# Redesigning a Minibinder, Round by Round

The target is the signal recognition particle 19 kDa protein from Amphipoda.

Target sequence: MATAAVGPVPQHAPTYRQPQKLPDGFKDWVCVYPIYINKDKTLAEGRRVKKSEAVKHPILPELMEAMQGTGLQVIGEPNRIHPRERSKEPYNYGRIRVEMKDSDGNIINEQFTRREDIYRFIAQSIPQLKSRTQPKQKQEEKKKGKGKKK

Starting binder sequence: MKFSEEELEEIREILRQMRSLLMYLRYLDETYFPPPDEEEEEEGTISIEELEREIIQKLKELYEELYRVIFGQ

Structure prediction before any mutation:
Amino acid sequence: MATAAVGPVPQHAPTYRQPQKLPDGFKDWVCVYPIYINKDKTLAEGRRVKKSEAVKHPILPELMEAMQGTGLQVIGEPNRIHPRERSKEPYNYGRIRVEMKDSDGNIINEQFTRREDIYRFIAQSIPQLKSRTQPKQKQEEKKKGKGKKK
Amino acid sequence: MKFSEEELEEIREILRQMRSLLMYLRYLDETYFPPPDEEEEEEGTISIEELEREIIQKLKELYEELYRVIFGQ
């Protein structure tokens, strides 16, 4: 009888917060870290696209935004850091998981049949995001009580 | 009192980084749902609270860099 052990139970029971929120097969989804496409990283440090294709200081939300409209499910994991990340720069923190194959094992989008297709697509897409081309987003204006929206 | 092309590009990049980090904070506050513990690996994880603290610290550093580039200190 391991009564054990009765050590204090954490006040937060993490399994209880998200008991069944992750899709089946989530562990097999493709992981993409910001360092894979970061222009300031060398290939040895983890970059996985050409430097000419890479992006300055990509962040997890940009990786997710880049994948919108592809038809692929994407889940962000900001609490995960690439094991070799040493710079302590927070824009390198986090990763996303991308579902390349559906539950039946079929490729969801024929544009993305290899992991490298995802890396290059994200790297190509981020410079075109509104966050990188239009620094003053309308989101703030809509909240600032323009009052003129009828 | 004109900025060089290099200084202007540096200023633009600093501002972009600050906006990106604010975007990250918003994502953490408004969008992120924590994953279950089954992926709990000792190596390669960071708490969300620590991530937010690191982002805020980096924003402070970027503000100081921006100040130095603009005012020449």
């Amino acid at each position: 009888m391991a009564t054990a052990a009765v050590g204090p139970v954490p006040q937060h029971a993490p399994t209880y917060r998200q008991p069944q929120k992750l899709p089946d097969g989530f562990k097999d989804w493709v992981c993409v870290y910001p360092i894979y496409i970061n222009k300031d990283k060398t290939l040895a440090e983890g970059r996985r696209v050409k430097k000419s294709e890479a992006v300055k200081h990509p962040i997890l939300p940009e990786l997710m935004e880049a994948m919108q409209g592809t038809g692929l499910q994407v889940i962000g994991e900001p609490n995960r850091i690439h094991p070799r990340e040493r710079s302590k720069e927070p824009y390198n923190y986090g990763r996303i998981r991308v579902e390349m194959k559906d539950s039946d094992g079929n490729i969801i989008n024929e544009q993305f049949t290899r992991r490298e297709d995802i890396y290059r697509f994200i790297a190509q897409s981020i410079p075109q995001l509104k966050s990188r081309t239009q620094p003053k987003q309308k989101q703030e204006e809509k909240k600032k009580g323009k009052g003129k929206k009828k | 009192m004109k900025f060089s092309e290099e200084e202007l590009e540096e200023i633009r990049e600093i501002l972009r980084q600050m906006r990106s980090l604010l975007m990250y904070l918003r994502y953490l506050d408004e969008t992120y749902f924590p994953p279950p513990d089954e992926e709990e690996e000792e190596e390669g994880t960071i708490s969300i609270e620590e991530l937010e603290r690191e982002i805020i610290q980096k924003l402070k550093e970027l503000y100081e860099e921006l100040y130095r580039v603009i005012f020449g200190q």

Every structure and every binding outcome described here is a computed inference, not an observation from an experiment.

## Round 1: R to K at position 26

This substitution sits on the binder's first helix. Computationally, the binder carrying K26 binds about as well as the parent sequence, which at this point is the starting design. R26 has no steady contact with the target, and neither does K26. Both side chains are positively charged, so a quiet result is unsurprising. The one recorded loss is elsewhere, where the binder's L21 no longer touches the target's Y91. The parent stays as it was.

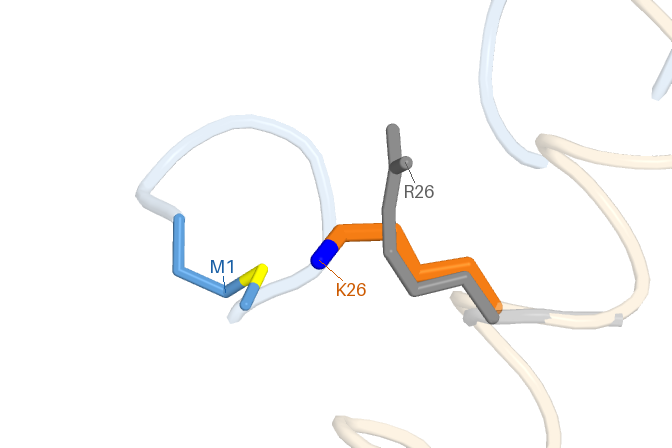
R to K at position 26, with the old side chain gray, the new one orange and the target's M1 blue. In every panel, a dashed line is a polar contact in that particular model; the description keeps to bonds found in a majority of the models.

## Round 2: G to N at position 44, T to G at position 45, E to M at position 54

The first two substitutions are in the loop before the binder's third helix, and the last is on that helix. Once all three are made, the predicted interaction with the target is preserved at about the parent's level. N44 keeps the backbone-to-backbone hydrogen bond that G44 makes with the target's I81. G45 gives up most of T45's contact with R80. M54 still touches Y93 and adds K88 and P90, perhaps because its longer, uncharged side chain suits that surface. The parent is unchanged.

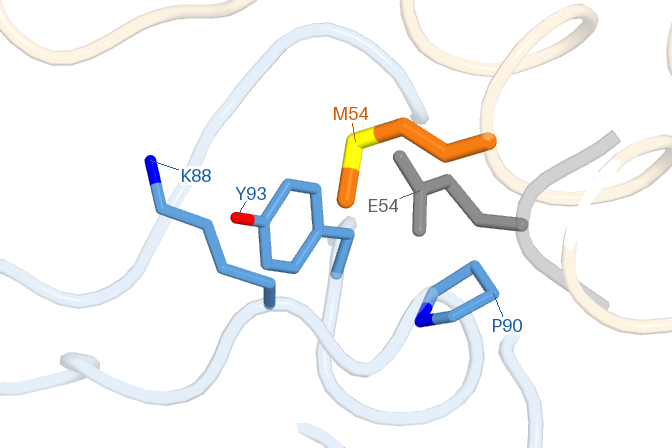
E to M at position 54, beside the target's K88, P90 and Y93.

## Round 3: L to I at position 51

Position 51 is on the binder's third helix, facing the target. The I51 binder is likely on par with the parent sequence. Both L51 and I51 rest against the target's P78 and Y93, and swapping one branched hydrophobic side chain for another of the same size probably changes little. Some first-helix contacts disappear, including R16's hydrogen bond to the backbone of K56, while T45 gains one to R80. The parent carries on with L51.

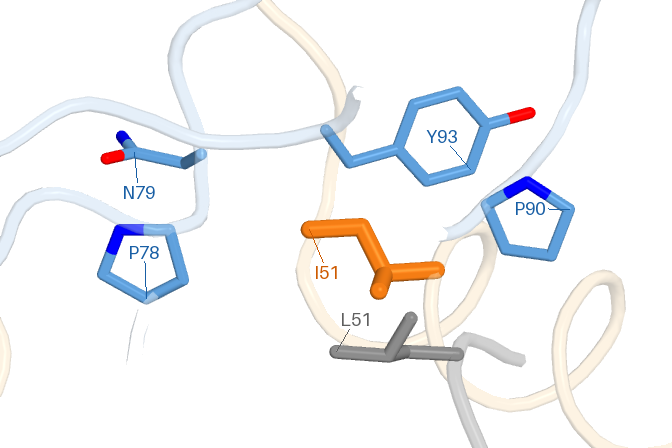
L to I at position 51, near the target's P78, N79, P90 and Y93.

## Round 4: R to S at position 19, L to F at position 28, F to Y at position 33

Two of these substitutions are on the first helix, and the third is in the loop that follows it. Computationally, the binder carrying all three binds unfavorably compared with the parent sequence. The new aromatic rings do find partners: F28 keeps P78 and adds the target's Y16, while Y33 reaches P19 and I75. But the whole pose moves, and I46 loses its contact with I81. S19 also lacks the positive charge of R19, though R19 had only slight contact with S131. The contacts don't show which change costs most, and none is kept.

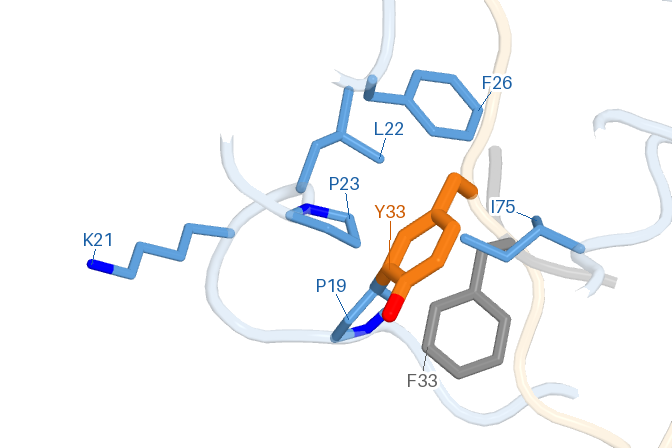
F to Y at position 33, with the target's P19, L22, F26 and I75 among the residues drawn.

## Round 5: R to K at position 16, E to Q at position 39, L to W at position 51

These substitutions fall on the binder's first, second and third helices in turn. Once they are made, the interaction with the target is predicted to be undermined. R16 hydrogen-bonds to the backbone of K56 and lies against R132, a residue of like charge; K16 keeps only a slight touch on H57. Q39 makes little contact, as E39 did. W51 holds P78 and Y93 and adds P90, with a hydrogen bond to its backbone. Those gains come with a shifted pose in which I46 loses N79 and I81, so the bulk of W51 may be hard to accommodate. The parent remains in place.

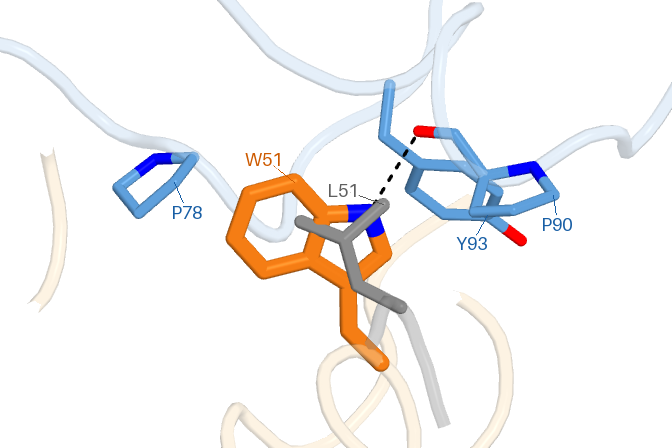
L to W at position 51, against the target's P78, P90 and Y93.

## Round 6: Y to I at position 27

Y27 is on the binder's first helix. With I27, the design is likely a far poorer binder than the parent sequence. Y27 lies across the target's L60, P61, M64 and P78, a broad hydrophobic patch. For I27 the model gives no pose reliable enough to read contacts from. As this is the only substitution, the predicted loss belongs to it, and the likely reason is that isoleucine lacks the aromatic ring and reach to cover that patch. Y27 stays.

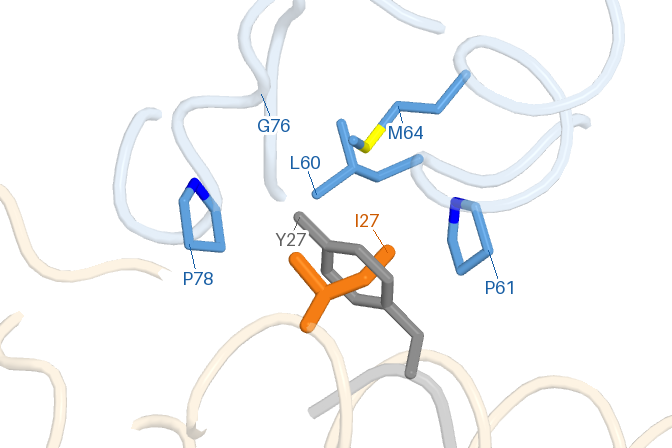
Y to I at position 27, with the target's L60, P61, M64, G76 and P78.

## Round 7: P to Q at position 36, G to Y at position 44, L to Y at position 51

Positions 36 and 44 are in loops, and 51 is on the third helix. Computationally, the binder carrying these three substitutions binds far less favorably than the parent sequence. Before the change, P36 touches the target's L22, G44 pairs backbone to backbone with I81, and L51 covers P78 and Y93. Afterwards, no trustworthy pose remains to show what replaces them. Y44 puts a large side chain where there was none, a plausible source of strain, but the three effects cannot be separated. The parent is retained.

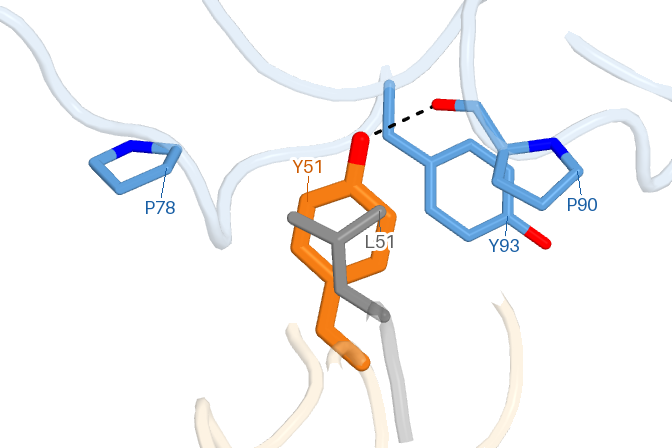
L to Y at position 51, with the target's P78, P90 and Y93.

## Round 8: E to K at position 42

Position 42 lies in the acidic second helix of the binder. Once K42 is in place, the interaction with the target is predicted to be strengthened, and K42 is carried forward in the new parent. The contacts don't explain this. Neither E42 nor K42 touches the target steadily, and a few first-helix contacts, such as E13 with K56, are even lost. One tentative idea is that a positive charge eases repulsion among the binder's own neighboring glutamates.

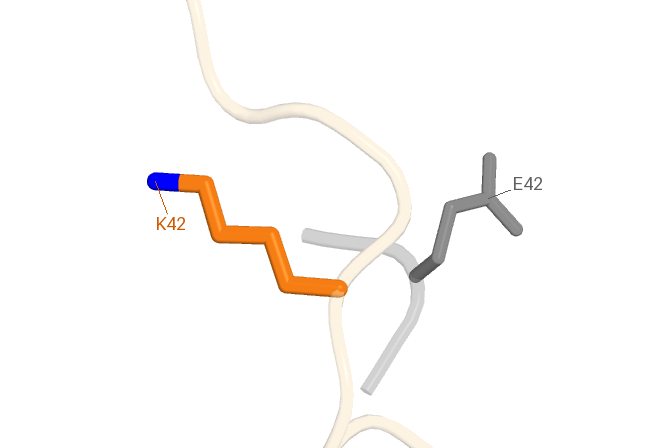
E to K at position 42, where no target residue is close enough to be drawn.

## Round 9: Y to W at position 24

Y24 is on the binder's first helix. The W24 version is likely a poorer binder than the parent sequence. Y24 sits against the target's I59, L60 and P61 and hydrogen-bonds to the backbone of Y93. W24 keeps those three neighbors and adds Y91 and Y93, but that hydrogen bond is gone. The extra aromatic surface apparently doesn't make up for the lost polar contact. Y24 remains.

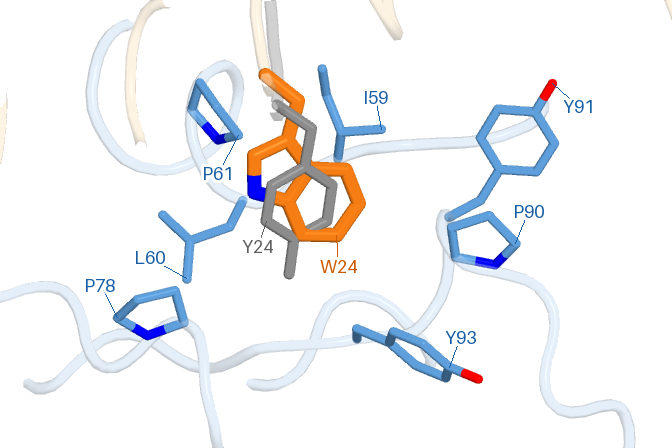
Y to W at position 24, with the target's I59, L60, P61, Y91 and Y93 among the residues drawn.

## Round 10: S to V at position 20, P to V at position 36, I to M at position 48

These substitutions are on the first helix, in the loop after it, and on the third helix. Computationally, the binder carrying them binds far less favorably than the parent sequence. The contacts alone would not suggest so large a drop. V20 touches I59 more firmly than S20 did, V36 gains P19 and a backbone pairing with Q20, and M48 keeps I48's contacts with P78 and N79. The listed losses are modest: Y27 leaves M64, and T45 leaves R80. The cause stays open, and the parent is unchanged.

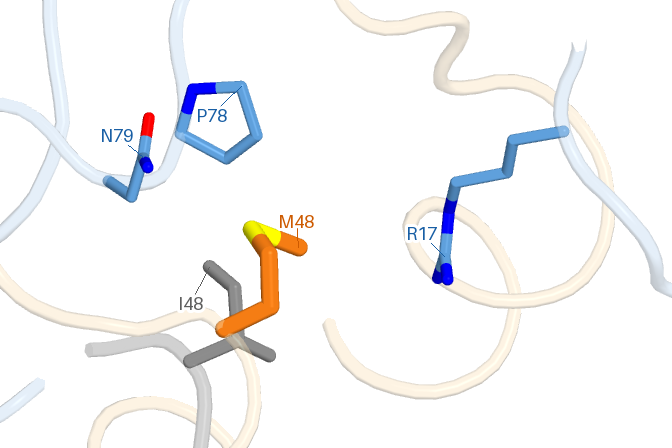
I to M at position 48, near the target's R17, P78 and N79.

## Round 11: R to Y at position 16, Y to W at position 24, I to L at position 46

The first two substitutions are on the first helix, and the third is in the loop before helix three. Once they are made, the interaction with the target is predicted to be badly undermined. Y16 gains H57 and a hydrogen bond to R132, where R16 had only a like charge nearby. W24 again gives up the hydrogen bond to the backbone of Y93. L46 keeps Y93 but loses its side-chain contact with N79 and I81, and G44's pairing with I81 breaks too. Disruption of this loop may weigh heavily, though the trio can't be untangled. The parent carries on.

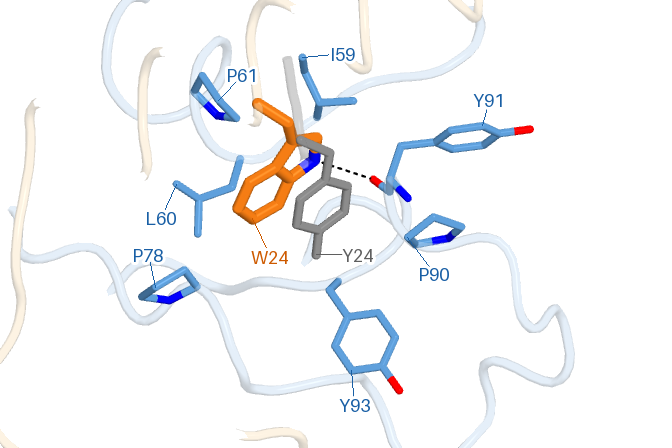
Y to W at position 24, here combined with two other substitutions, with the target's I59, P61, P78, Y91 and Y93 among the residues drawn.

## Round 12: L to R at position 21, M to F at position 23, K to F at position 58

Two of these are on the first helix, and the last is on the third. The combination is likely a far poorer binder than the parent sequence. In the parent, L21 touches the target's Y91, M23 lies against P61 and E62, and K58 forms a salt bridge with E89. The new model is too uncertain to give contacts. F58 cannot carry the charge that pairs with E89, and R21 puts a charge where a hydrophobic side chain sat; either could contribute. None is adopted.

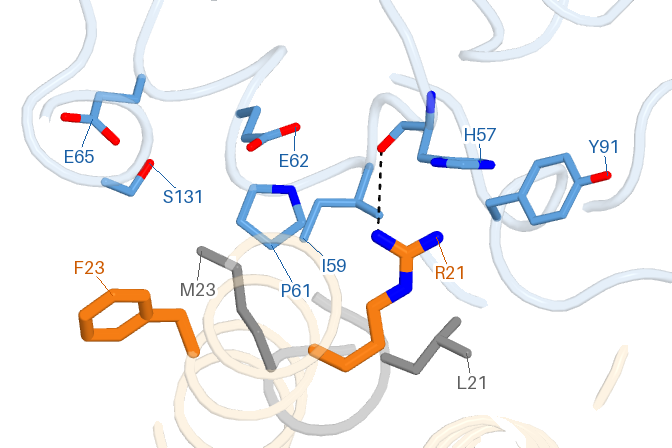
L to R at position 21 and M to F at position 23, with the target's I59, P61, E62, Y91 and S131 among the residues drawn.

## Round 13: P to W at position 34, L to F at position 51, E to W at position 54

Position 34 is in the loop after the first helix; 51 and 54 are on the third. Computationally, the binder carrying all three binds comparably to the parent sequence. W34 reaches the target's A4, L22 and I75 and hydrogen-bonds to the backbone of K21, where P34 only grazed P19. F51 adds P90 to L51's partners, and W54 spreads over K88, E89, P90 and Y93. Yet the pose shifts, M23 loses P61, and Y24 loses I59, which may offset the gains. The parent stays.

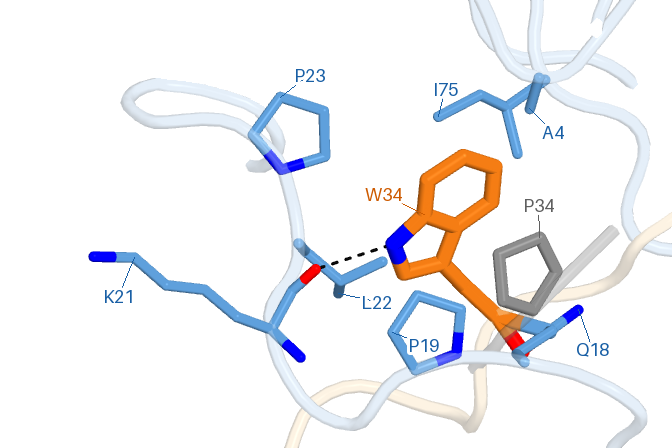
P to W at position 34, with the target's A4, P19, K21, L22 and I75 among the residues drawn.

## Round 14: Y to M at position 27, F to Q at position 33, G to V at position 44

These substitutions are on the first helix, in the loop after it, and in the loop before helix three. Once they are made, the interaction with the target is predicted to be severely undermined. M27 holds L60 and P61 but loses M64 and P78, gaining Y16. Q33 makes only light contact, and V44 keeps the backbone pairing with I81. The missing aromatic ring at 27 is a reasonable suspect, though the other two changes may share the blame. The parent is kept.

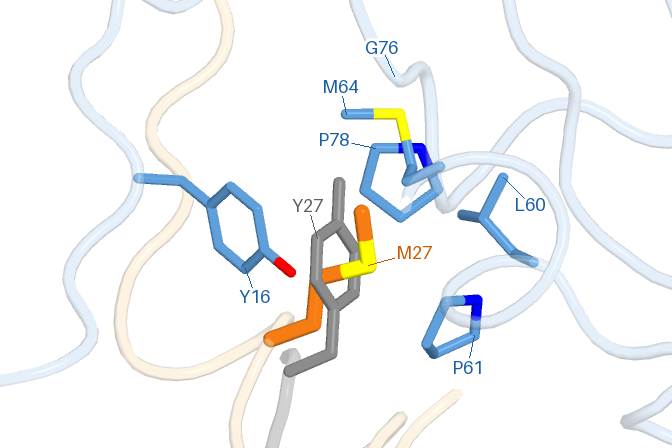
Y to M at position 27, with the target's Y16, L60, P61, M64 and P78 among the residues drawn.

## Round 15: R to Q at position 16, Y to S at position 32, P to I at position 34

R16 is on the first helix, while 32 and 34 are in the loop after it. The triple substitution is likely a better binder than the parent sequence, and all three changes join K42 in the new parent. Q16 removes a positive charge from beside the target's R132. S32 touches Q18 and hydrogen-bonds to Q20, where Y32 made little contact. I34 settles against L22 and F26, and its backbone hydrogen-bonds to N79 and R80. The pose shifts, and D29 and D37 gain salt bridges with R17 and K27. Better hydrophobic and charge pairing around this loop is a likely reason, but the three changes share the credit.

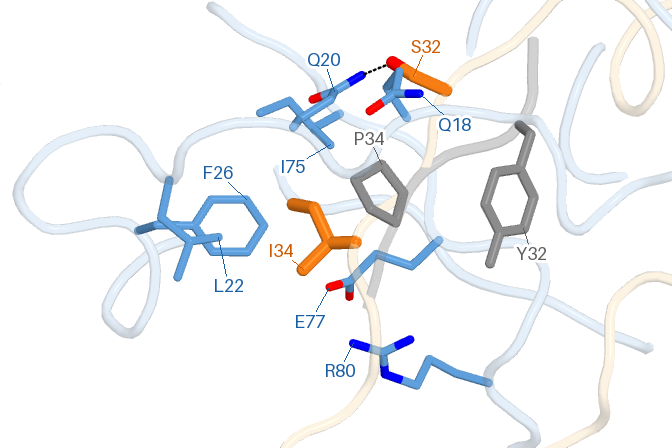
Y to S at position 32 and P to I at position 34, with the target's Q18, Q20, L22, F26 and R80 among the residues drawn.

## Round 16: M to I at position 23, I to L at position 34, I to T at position 48

These lie on the first helix, in the loop after it, and on the third helix. Computationally, the binder carrying them binds unfavorably compared with the parent sequence. I23 keeps I59 and P61 but loses E62 and S131. L34 drops L22, F26 and the backbone hydrogen bonds, and the salt bridges of D29 and D37 vanish. T48 trades I48's contact with P78 for a hydrogen bond to N79. Less hydrophobic contact and fewer charge pairs fit the result, without singling out one change. The parent is unchanged.

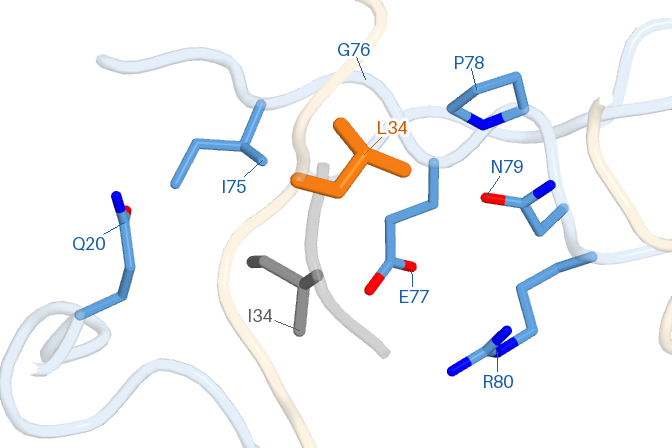
I to L at position 34, with the target's Q20, I75, P78, N79 and R80 among the residues drawn.

## The best design

The overall best is the parent after round 15, carrying K42, Q16, S32 and I34. It is predicted to bind far better than the starting design, with a confidently modelled interface.

Final binder sequence: MKFSEEELEEIREILQQMRSLLMYLRYLDETSFIPPDEEEEKEGTISIEELEREIIQKLKELYEELYRVIFGQ

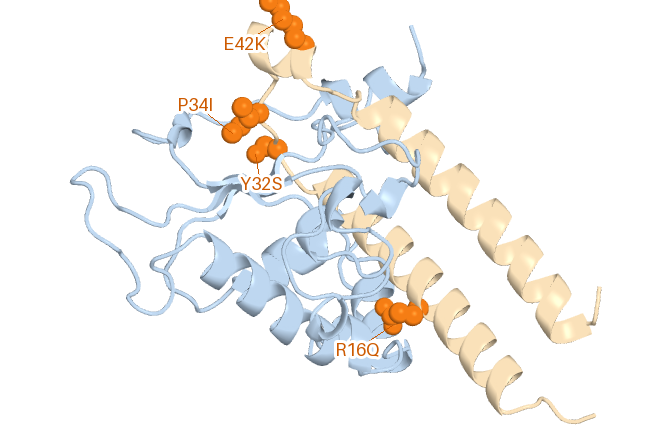
The whole final complex, with the target pale blue, the binder pale orange and the side chains that differ from the start as orange spheres.

## What this target wants from a binder

The predictions favor an aromatic, hydroxyl-bearing side chain at two first-helix positions. Y27 covers the target's L60, P61 and P78, and replacing it with I alone is predicted to be very costly; M fared as badly, in company. Y24 combines hydrophobic contact with a hydrogen bond to the backbone of Y93, which W cannot keep. Nearby, M23 spans I59, P61, E62 and S131, and both rounds that changed it lost ground, though never alone.

On the third helix, position 51 favors a hydrophobic side chain of moderate size against P78 and Y93. I is tolerated, and so is F in combination, while W and Y appeared only in weaker combinations. I48 also serves P78 and N79, and K58 pairs with E89. Position 54 is more forgiving, since M and W both appeared in combinations that held level.

In the loops, the backbone pairings of G44 with I81 and I46 with N79 look worth protecting. N44 was tolerated, but Y44 and V44 came with large predicted losses. After the first helix, S32 and I34 suit the target's Q18, Q20, L22 and F26, while D29 and D37 answer its positive R17 and K27.

What to avoid, on these predictions, is positive charge facing R132, loss of the ring at 27, and bulk that shifts the pose. More contacts did not reliably mean a better prediction, and the gain from K42, which touches nothing on the target, remains unexplained.